Scientist: The target is 2-iminobutanoate/2-iminopropanoate deaminase from bacteria, and the binder is a nanobody. Each chain is numbered sequentially.
Target sequence: MDAQVVEAPFDWQEQYAISQAHRVGHLVFTSGQAAIAPDGTVVGAGDLRAQIEQTMTNLAAVLEAAGSSLERVFKVTIYVTDMAGFPDIVDMRRRWFKAPWPSDTIVQVAALGLPELLVEIEAVATVDEA
Starting nanobody sequence: QVQLVETGGGLVQPGGSLRLSCTASGFTIENYIMTWYRQAPGKQRELVAVITSRGGHENYTDSVRGRFTISRDNTKNMVYLQMNSLKPEDTAVYYCNVANGKSWGQGTQVTVSS

Folding the sequences together gives this model.
Amino acid sequence: MDAQVVEAPFDWQEQYAISQAHRVGHLVFTSGQAAIAPDGTVVGAGDLRAQIEQTMTNLAAVLEAAGSSLERVFKVTIYVTDMAGFPDIVDMRRRWFKAPWPSDTIVQVAALGLPELLVEIEAVATVDEA
Amino acid sequence: QVQLVETGGGLVQPGGSLRLSCTASGFTIENYIMTWYRQAPGKQRELVAVITSRGGHENYTDSVRGRFTISRDNTKNMVYLQMNSLKPEDTAVYYCNVANGKSWGQGTQVTVSS
């Protein structure tokens, strides 16, 4: 089963030599999304909740480009630089997802790809059948 | 030619209200996540609100939550931002965009003066 690159909705993926998602059969695998505005700039420095909103907006856009949506996400992996933000992450899950909730992993990491980033989120979702 | 045109800005006193409109042309917004951003002088552009393509989910930055409401009318190809209880810190140029859009329109100026 071949992996197919999802045509990316953002210009900055070439800058970092990544694809935003691949589709494998009926599954979509996204790159980790972060608080990067459409023009490639990091937004919400020092503000985890602002970064969460930009990150989730980006994730939703990548999923929709892949023929999927947040409602079709069944697995999420969340990377934070400070676990003190865990209550904000739970609030994000309630605001952006619905029950039954996706399966989830959250971990604290020493750093993310750019120094201002506080959160990064990747997802696995289903797509509509052909 | 994709265009997004923002209107409805103006000068308002603290506590007042404004309704911003975004008219899309060259594409239909029905299948796109739509957003409002704002940029105050000397600051980075920041995300204000987002609405999903079907209009079933809305999210806001903390500073406007409870005061601003994003909405869409797919039949008119328009997005709106209802702004209530305005504060001086809401003063900015406001822009709408598709969530994945890299091009910005002229925006609409909102000025809240005490």
The structures and binding effects discussed here all come from computation; none was measured.

Scientist: The first trial puts an aromatic ring in place of a charged side chain in CDR2. R54F: good idea or bad idea for binding?

Colleague: Bad idea; predicted binding drops, and the starting design remains the running best. The nanobody's R54 has no steady partner on the target, and the model can't place F54 with confidence. The contacts therefore don't explain the loss. At most, a large greasy ring with no clear place to go seems a poor trade for a charged, soluble side chain.

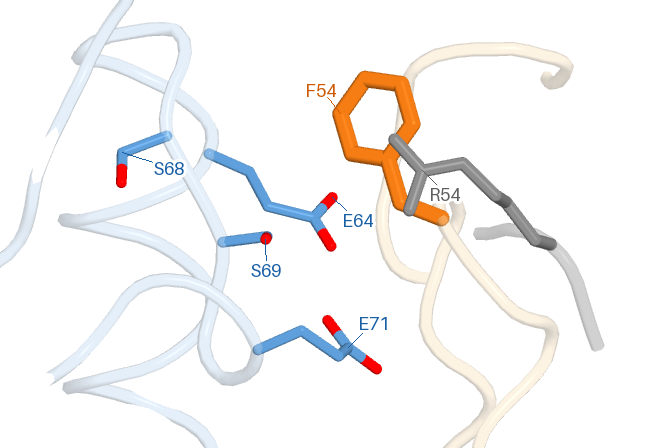
Close-up of R54F, with the old side chain in gray, the new one in orange and target residues E64, S68, S69 and E71 in blue. Only one of the repeated predictions is pictured each time, with dashes for its possible hydrogen bonds; the text follows the consensus of the predictions, so the two can differ.

Scientist: Next is I33Y, in CDR1. Is it expected to be affinity-enhancing or affinity-reducing?

Colleague: Expected to be reducing, so I33 stays. In the running best, I33 rests against the target's A60, A61 and E64, on a helix. Y33 has no reliably modelled position. A likely reason is size: the bulkier, more polar tyrosine may not fit where isoleucine sits against two small alanines.

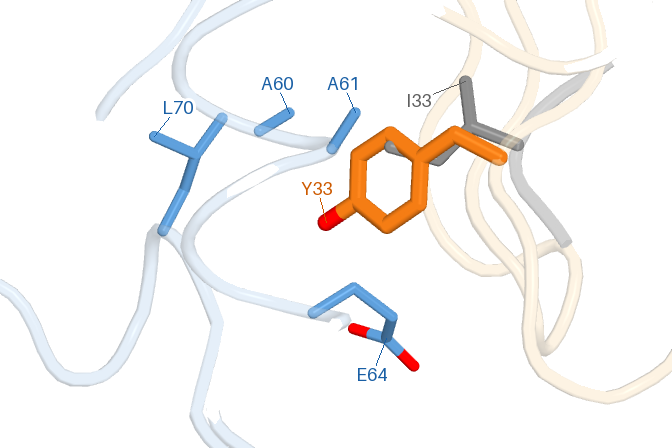
Close-up of I33Y, with target residues A60, A61, E64 and L70.

Scientist: Back to CDR2, with H57L. Would this variant bind the target better or worse than the running best?

Colleague: Much better than the reference, by prediction, so L57 is carried forward. Both side chains pack against the target's W96, so the partner is unchanged and only the chemistry differs. Leucine is fully nonpolar and histidine is not, which probably makes leucine the better match for a large aromatic surface.

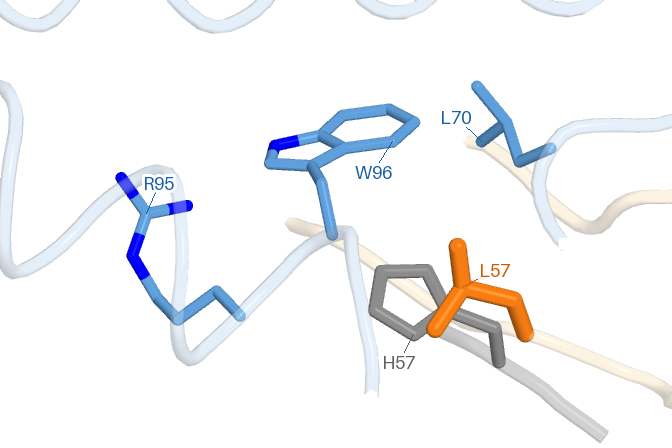
Close-up of H57L, with target residues L70, R95 and W96.

Scientist: Now CDR3, on top of L57. Can A99P be regarded as beneficial for engagement of the target?

Colleague: Yes, it is predicted to be beneficial, and P99 joins L57 in the running best. A99 makes only slight contact with the target's F10, P38 and A61, whereas P99 packs against P9 and A61. The larger nonpolar side chain probably covers that patch better. Nearby, the nanobody's I33 gains a hydrogen bond from its backbone to the target's E64, but no longer packs on A60 and E64.

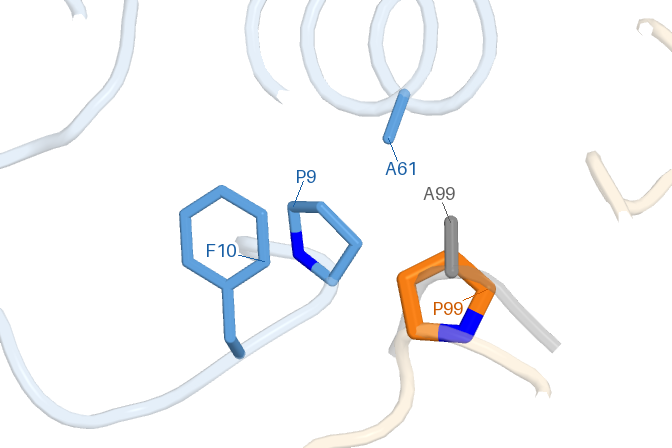
Close-up of A99P, with target residues P9, F10 and A61.

Scientist: Position 57 again, this time with a proline. L57P: good idea or bad idea for binding?

Colleague: Bad idea; predicted binding falls sharply, and L57 is kept. The contacts don't show why. P57 still packs on the target's W96, and the nanobody's I33 even recovers its packing on A60 and E64. Proline's rigidity may disturb the loop, but that is only an inference.

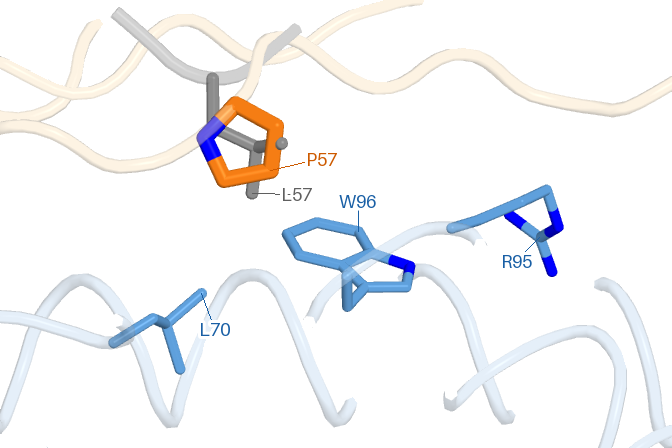
Close-up of L57P, with target residues L70, R95 and W96.

Scientist: Two positions along in CDR2 is N59T. Is it expected to be affinity-enhancing or affinity-reducing?

Colleague: Expected to be strongly reducing, so N59 stays. The side chain of N59 hydrogen-bonds to the target's R95, both to its backbone and to its side chain, and packs on W96. With threonine the whole pose changes, and T59 instead packs on the target's P38 and hydrogen-bonds to Q54. Threonine lacks asparagine's amide group, which probably costs it the pairing with R95.

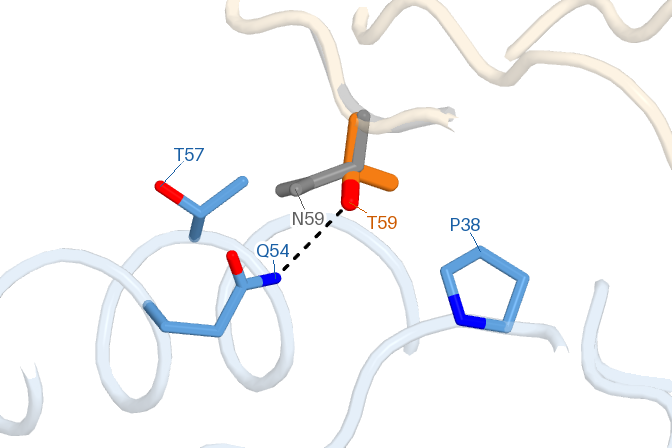
Close-up of N59T, with the old binder laid onto the new pose and target residues P38, Q54 and T57.

Scientist: The next trial makes three changes at once, T52S/P99I/G101R, one in CDR2 and two in CDR3. Would the variant bind the target better or worse than the running best?

Colleague: Much worse than the reference, by prediction, and none of the three is kept. Before the changes, T52 lightly touches the target's A60 and E64, P99 packs on P9 and A61, and G101 has no steady partner. Afterwards, none of the new side chains has a dependable position. The contacts can't explain the drop, and the trial can't say which change is responsible.

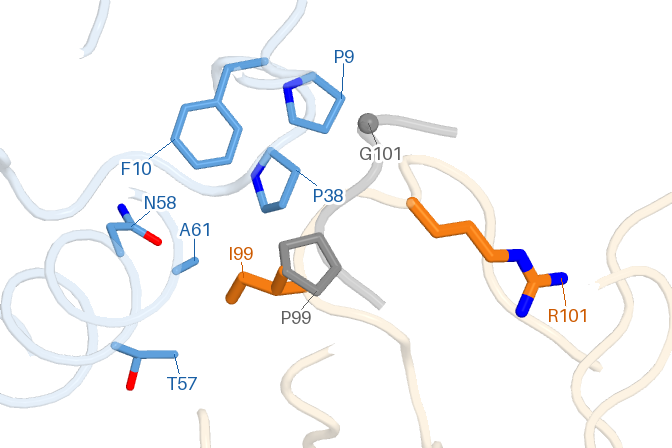
Close-up of P99I and G101R, with target residues P9, F10, P38, T57, N58 and A61.

Scientist: Position 54 returns, with a nonpolar side chain that isn't aromatic. Can R54L be regarded as beneficial for engagement of the target?

Colleague: No, it is predicted to be highly detrimental, and R54 stays. In the current running best, R54 does have partners: it packs on the target's S69 and forms a salt bridge with D128. L54 only grazes E64. Leucine carries no charge, so it cannot replace that salt bridge, which probably accounts for part of the loss. Elsewhere, the nanobody's Q44 loses its packing on the target's V43, and N59 loses a hydrogen bond to R95.

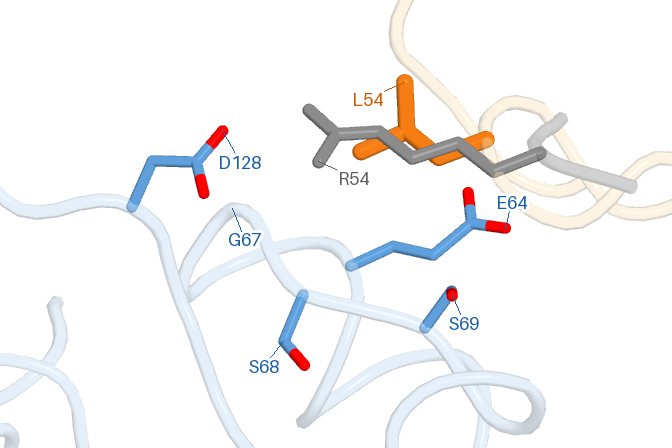
Close-up of R54L, with target residues E64, G67, S68, S69 and D128.

Scientist: Another triple: I33V/G55D/G101L, with one change in each CDR. Good idea or bad idea for binding?

Colleague: Good idea; predicted affinity rises, and all three changes are carried forward. V33 keeps the backbone hydrogen bond to the target's E64, and packs on A60 and E64 where I33 packs on A61. D55, like G55, is only lightly in touch with E71, and L101 grazes P9. Nearby, the nanobody's N100 now packs on A61 and its side chain hydrogen-bonds to that residue's backbone, while K102 packs on P9. These added CDR3 contacts may explain the gain, but the three changes can't be credited separately.

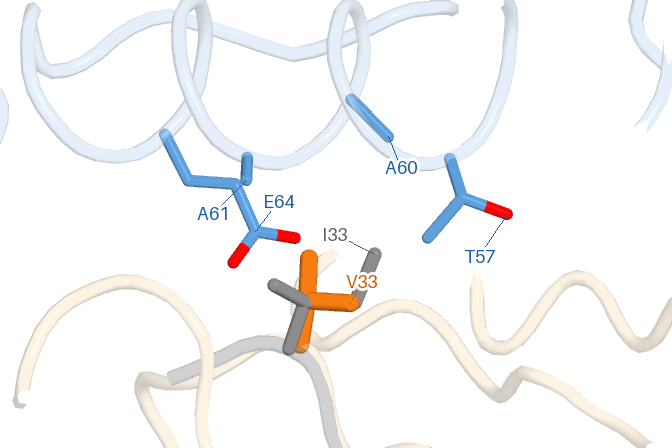
Close-up of I33V, with target residues T57, A60, A61 and E64.

Scientist: From that new running best, the next trial is R54K/E58T/N100R, two changes in CDR2 and one in CDR3. Is it expected to be affinity-enhancing or affinity-reducing?

Colleague: Expected to be strongly reducing, so all three are dropped. The side chain of R54 hydrogen-bonds to the backbone of the target's S68 and packs on S69; K54 offers only a backbone hydrogen bond to E64. E58 has no steady partner, and T58 lightly touches Q54 and T57. N100 gives up P9 and A61, and R100 packs on A65 and G67 instead. The nanobody's V50 also loses its packing on T57. The loss of established polar contacts fits the result, but no single change can be blamed.

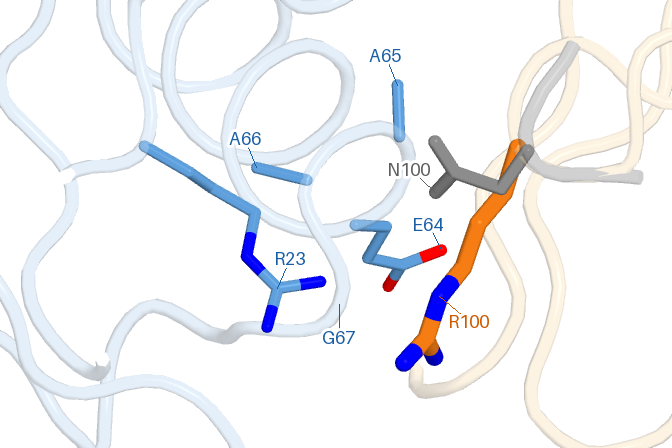
Close-up of N100R, with the old binder laid onto the new pose and target residues R23, E64, A65, A66 and G67.

Scientist: Now a charged side chain in CDR3, P99R. Would this variant bind the target better or worse than the running best?

Colleague: Worse than the reference, by prediction, so P99 is retained. P99 packs on the target's A61, while R99 makes only light contact with P9, F10 and A61. A charged side chain is probably a poor match for this largely nonpolar patch. The neighbours shift too. The nanobody's N100 loses its packing and hydrogen bond at A61, and K102 trades packing on P9 for packing on D11, while V33 gains packing on A61.

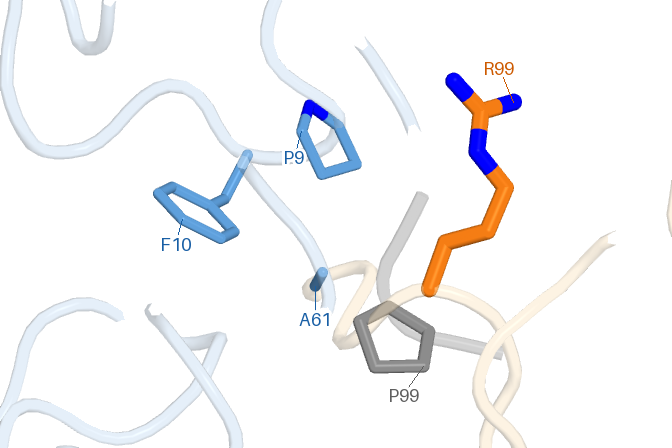
Close-up of P99R, with target residues P9, F10 and A61.

Scientist: On to CDR1 and Y32Q, an aromatic side chain exchanged for a polar one. Can it be regarded as beneficial for engagement of the target?

Colleague: No, it is predicted to be highly detrimental, and Y32 stays. The direct contacts offer no explanation, since both Y32 and Q32 only brush the target's E64. Yet the whole pose changes. Perhaps the aromatic ring helps hold the nanobody's own loops in shape, though the contacts can't confirm it.

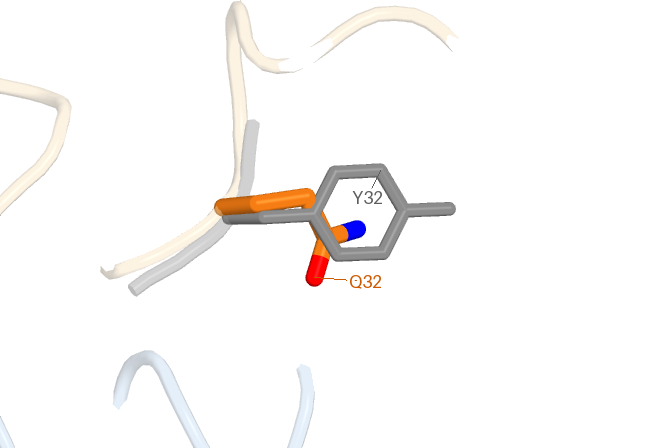
Close-up of Y32Q, with the old binder laid onto the new pose and no target residue close enough to be drawn.

Scientist: Then D55E in CDR2, which keeps the charge and lengthens the side chain. Good idea or bad idea for binding?

Colleague: Bad idea; predicted binding drops sharply, and D55 is kept. D55 sits lightly against the target's E71. In the variant the pose is different, and E55 lies close to E64, another acid. Repulsion between the two negative charges probably contributes.

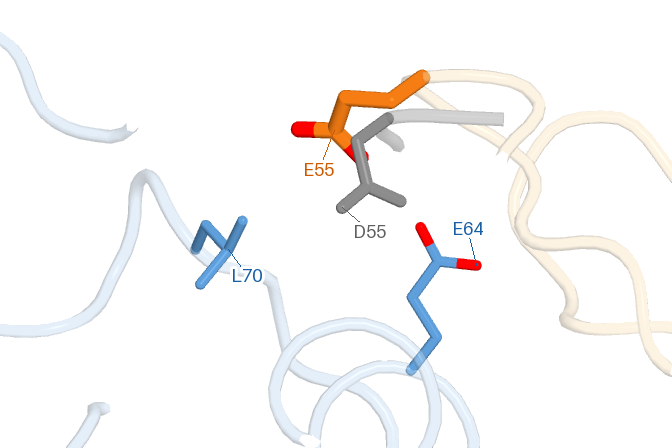
Close-up of D55E, with the old binder laid onto the new pose and target residues E64 and L70.

Scientist: The same position with the opposite charge: D55K. Is it expected to be affinity-enhancing or affinity-reducing?

Colleague: Expected to be strongly reducing, so D55 stays again. This is surprising from charge alone, because K55 packs on the target's acidic E71, where D55 makes only light contact. The nanobody's K102 also gains packing on D11. On the other side, R54 loses its packing on S69, which may matter, but the contacts don't fully explain so large a drop.

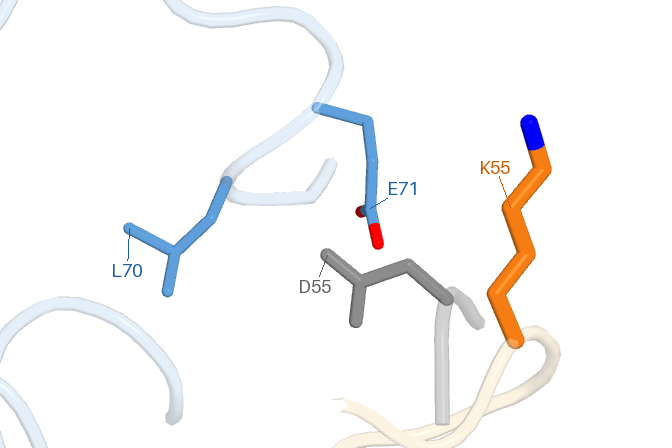
Close-up of D55K, with target residues L70 and E71.

Scientist: Last, N59R in CDR2. Would this variant bind the target better or worse than the running best?

Colleague: Much worse than the reference, by prediction, so N59 is retained. R59 keeps a good deal: its side chain still hydrogen-bonds to the backbone of the target's R95, and it packs on R95 and W96. It loses the hydrogen bond to R95's side chain, and the nanobody's N100 stops packing on A61. Placing one positive charge beside another is a probable reason for the drop.

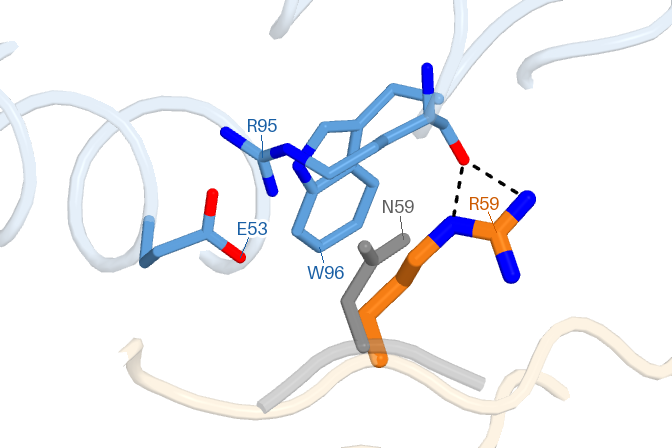
Close-up of N59R, with target residues E53, R95 and W96.

Scientist: So which design is the overall best?

Colleague: The one carrying I33V/G55D/H57L/A99P/G101L, predicted to bind far better than the starting design.
Final nanobody sequence: QVQLVETGGGLVQPGGSLRLSCTASGFTIENYVMTWYRQAPGKQRELVAVITSRDGLENYTDSVRGRFTISRDNTKNMVYLQMNSLKPEDTAVYYCNVPNLKSWGQGTQVTVSS

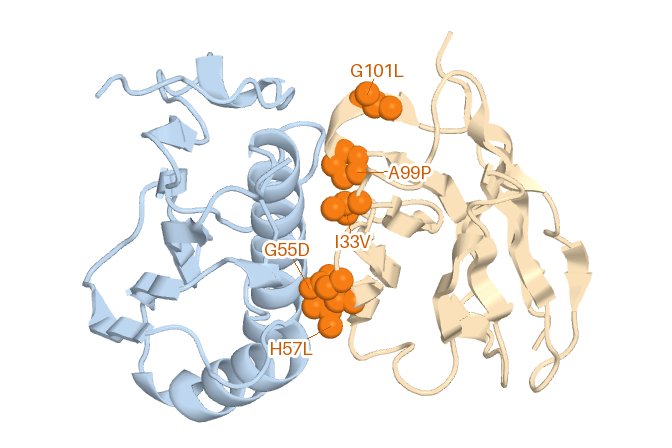
The whole final complex, with the target in pale blue, the binder in pale orange and the side chains that differ from the start as orange spheres.

Scientist: What does this target want from a binder?

Colleague: The predictions favor a compact nonpolar side chain at binder position 33, against the target's A60 and E64. Valine is in the best design, though it arrived with two other changes, and tyrosine does poorly. At 57 they favor leucine against W96, over both histidine and proline. At 59 they favor asparagine, which bonds to R95 and packs beside W96; neither threonine nor arginine replaces it. At 99, proline suits the patch around A61 better than alanine or arginine.

Charge and polarity matter around that core. R54 reaches S68 and S69, and every replacement tried there is predicted to weaken binding, although lysine was tried only alongside other changes. In the final model, D62 pairs with the target's R49 and K102 with D11, while S53 bonds to E64 and Y37 to Q54. None of these four was varied, so their importance is inferred from contacts alone.

The things to avoid are extra positive charge beside R95, acids pushed towards E64, and charge on the nonpolar patch near P9 and A61. Y32 and D55 also deserve caution: they barely contact the target, yet the single changes tried there are predicted to be costly.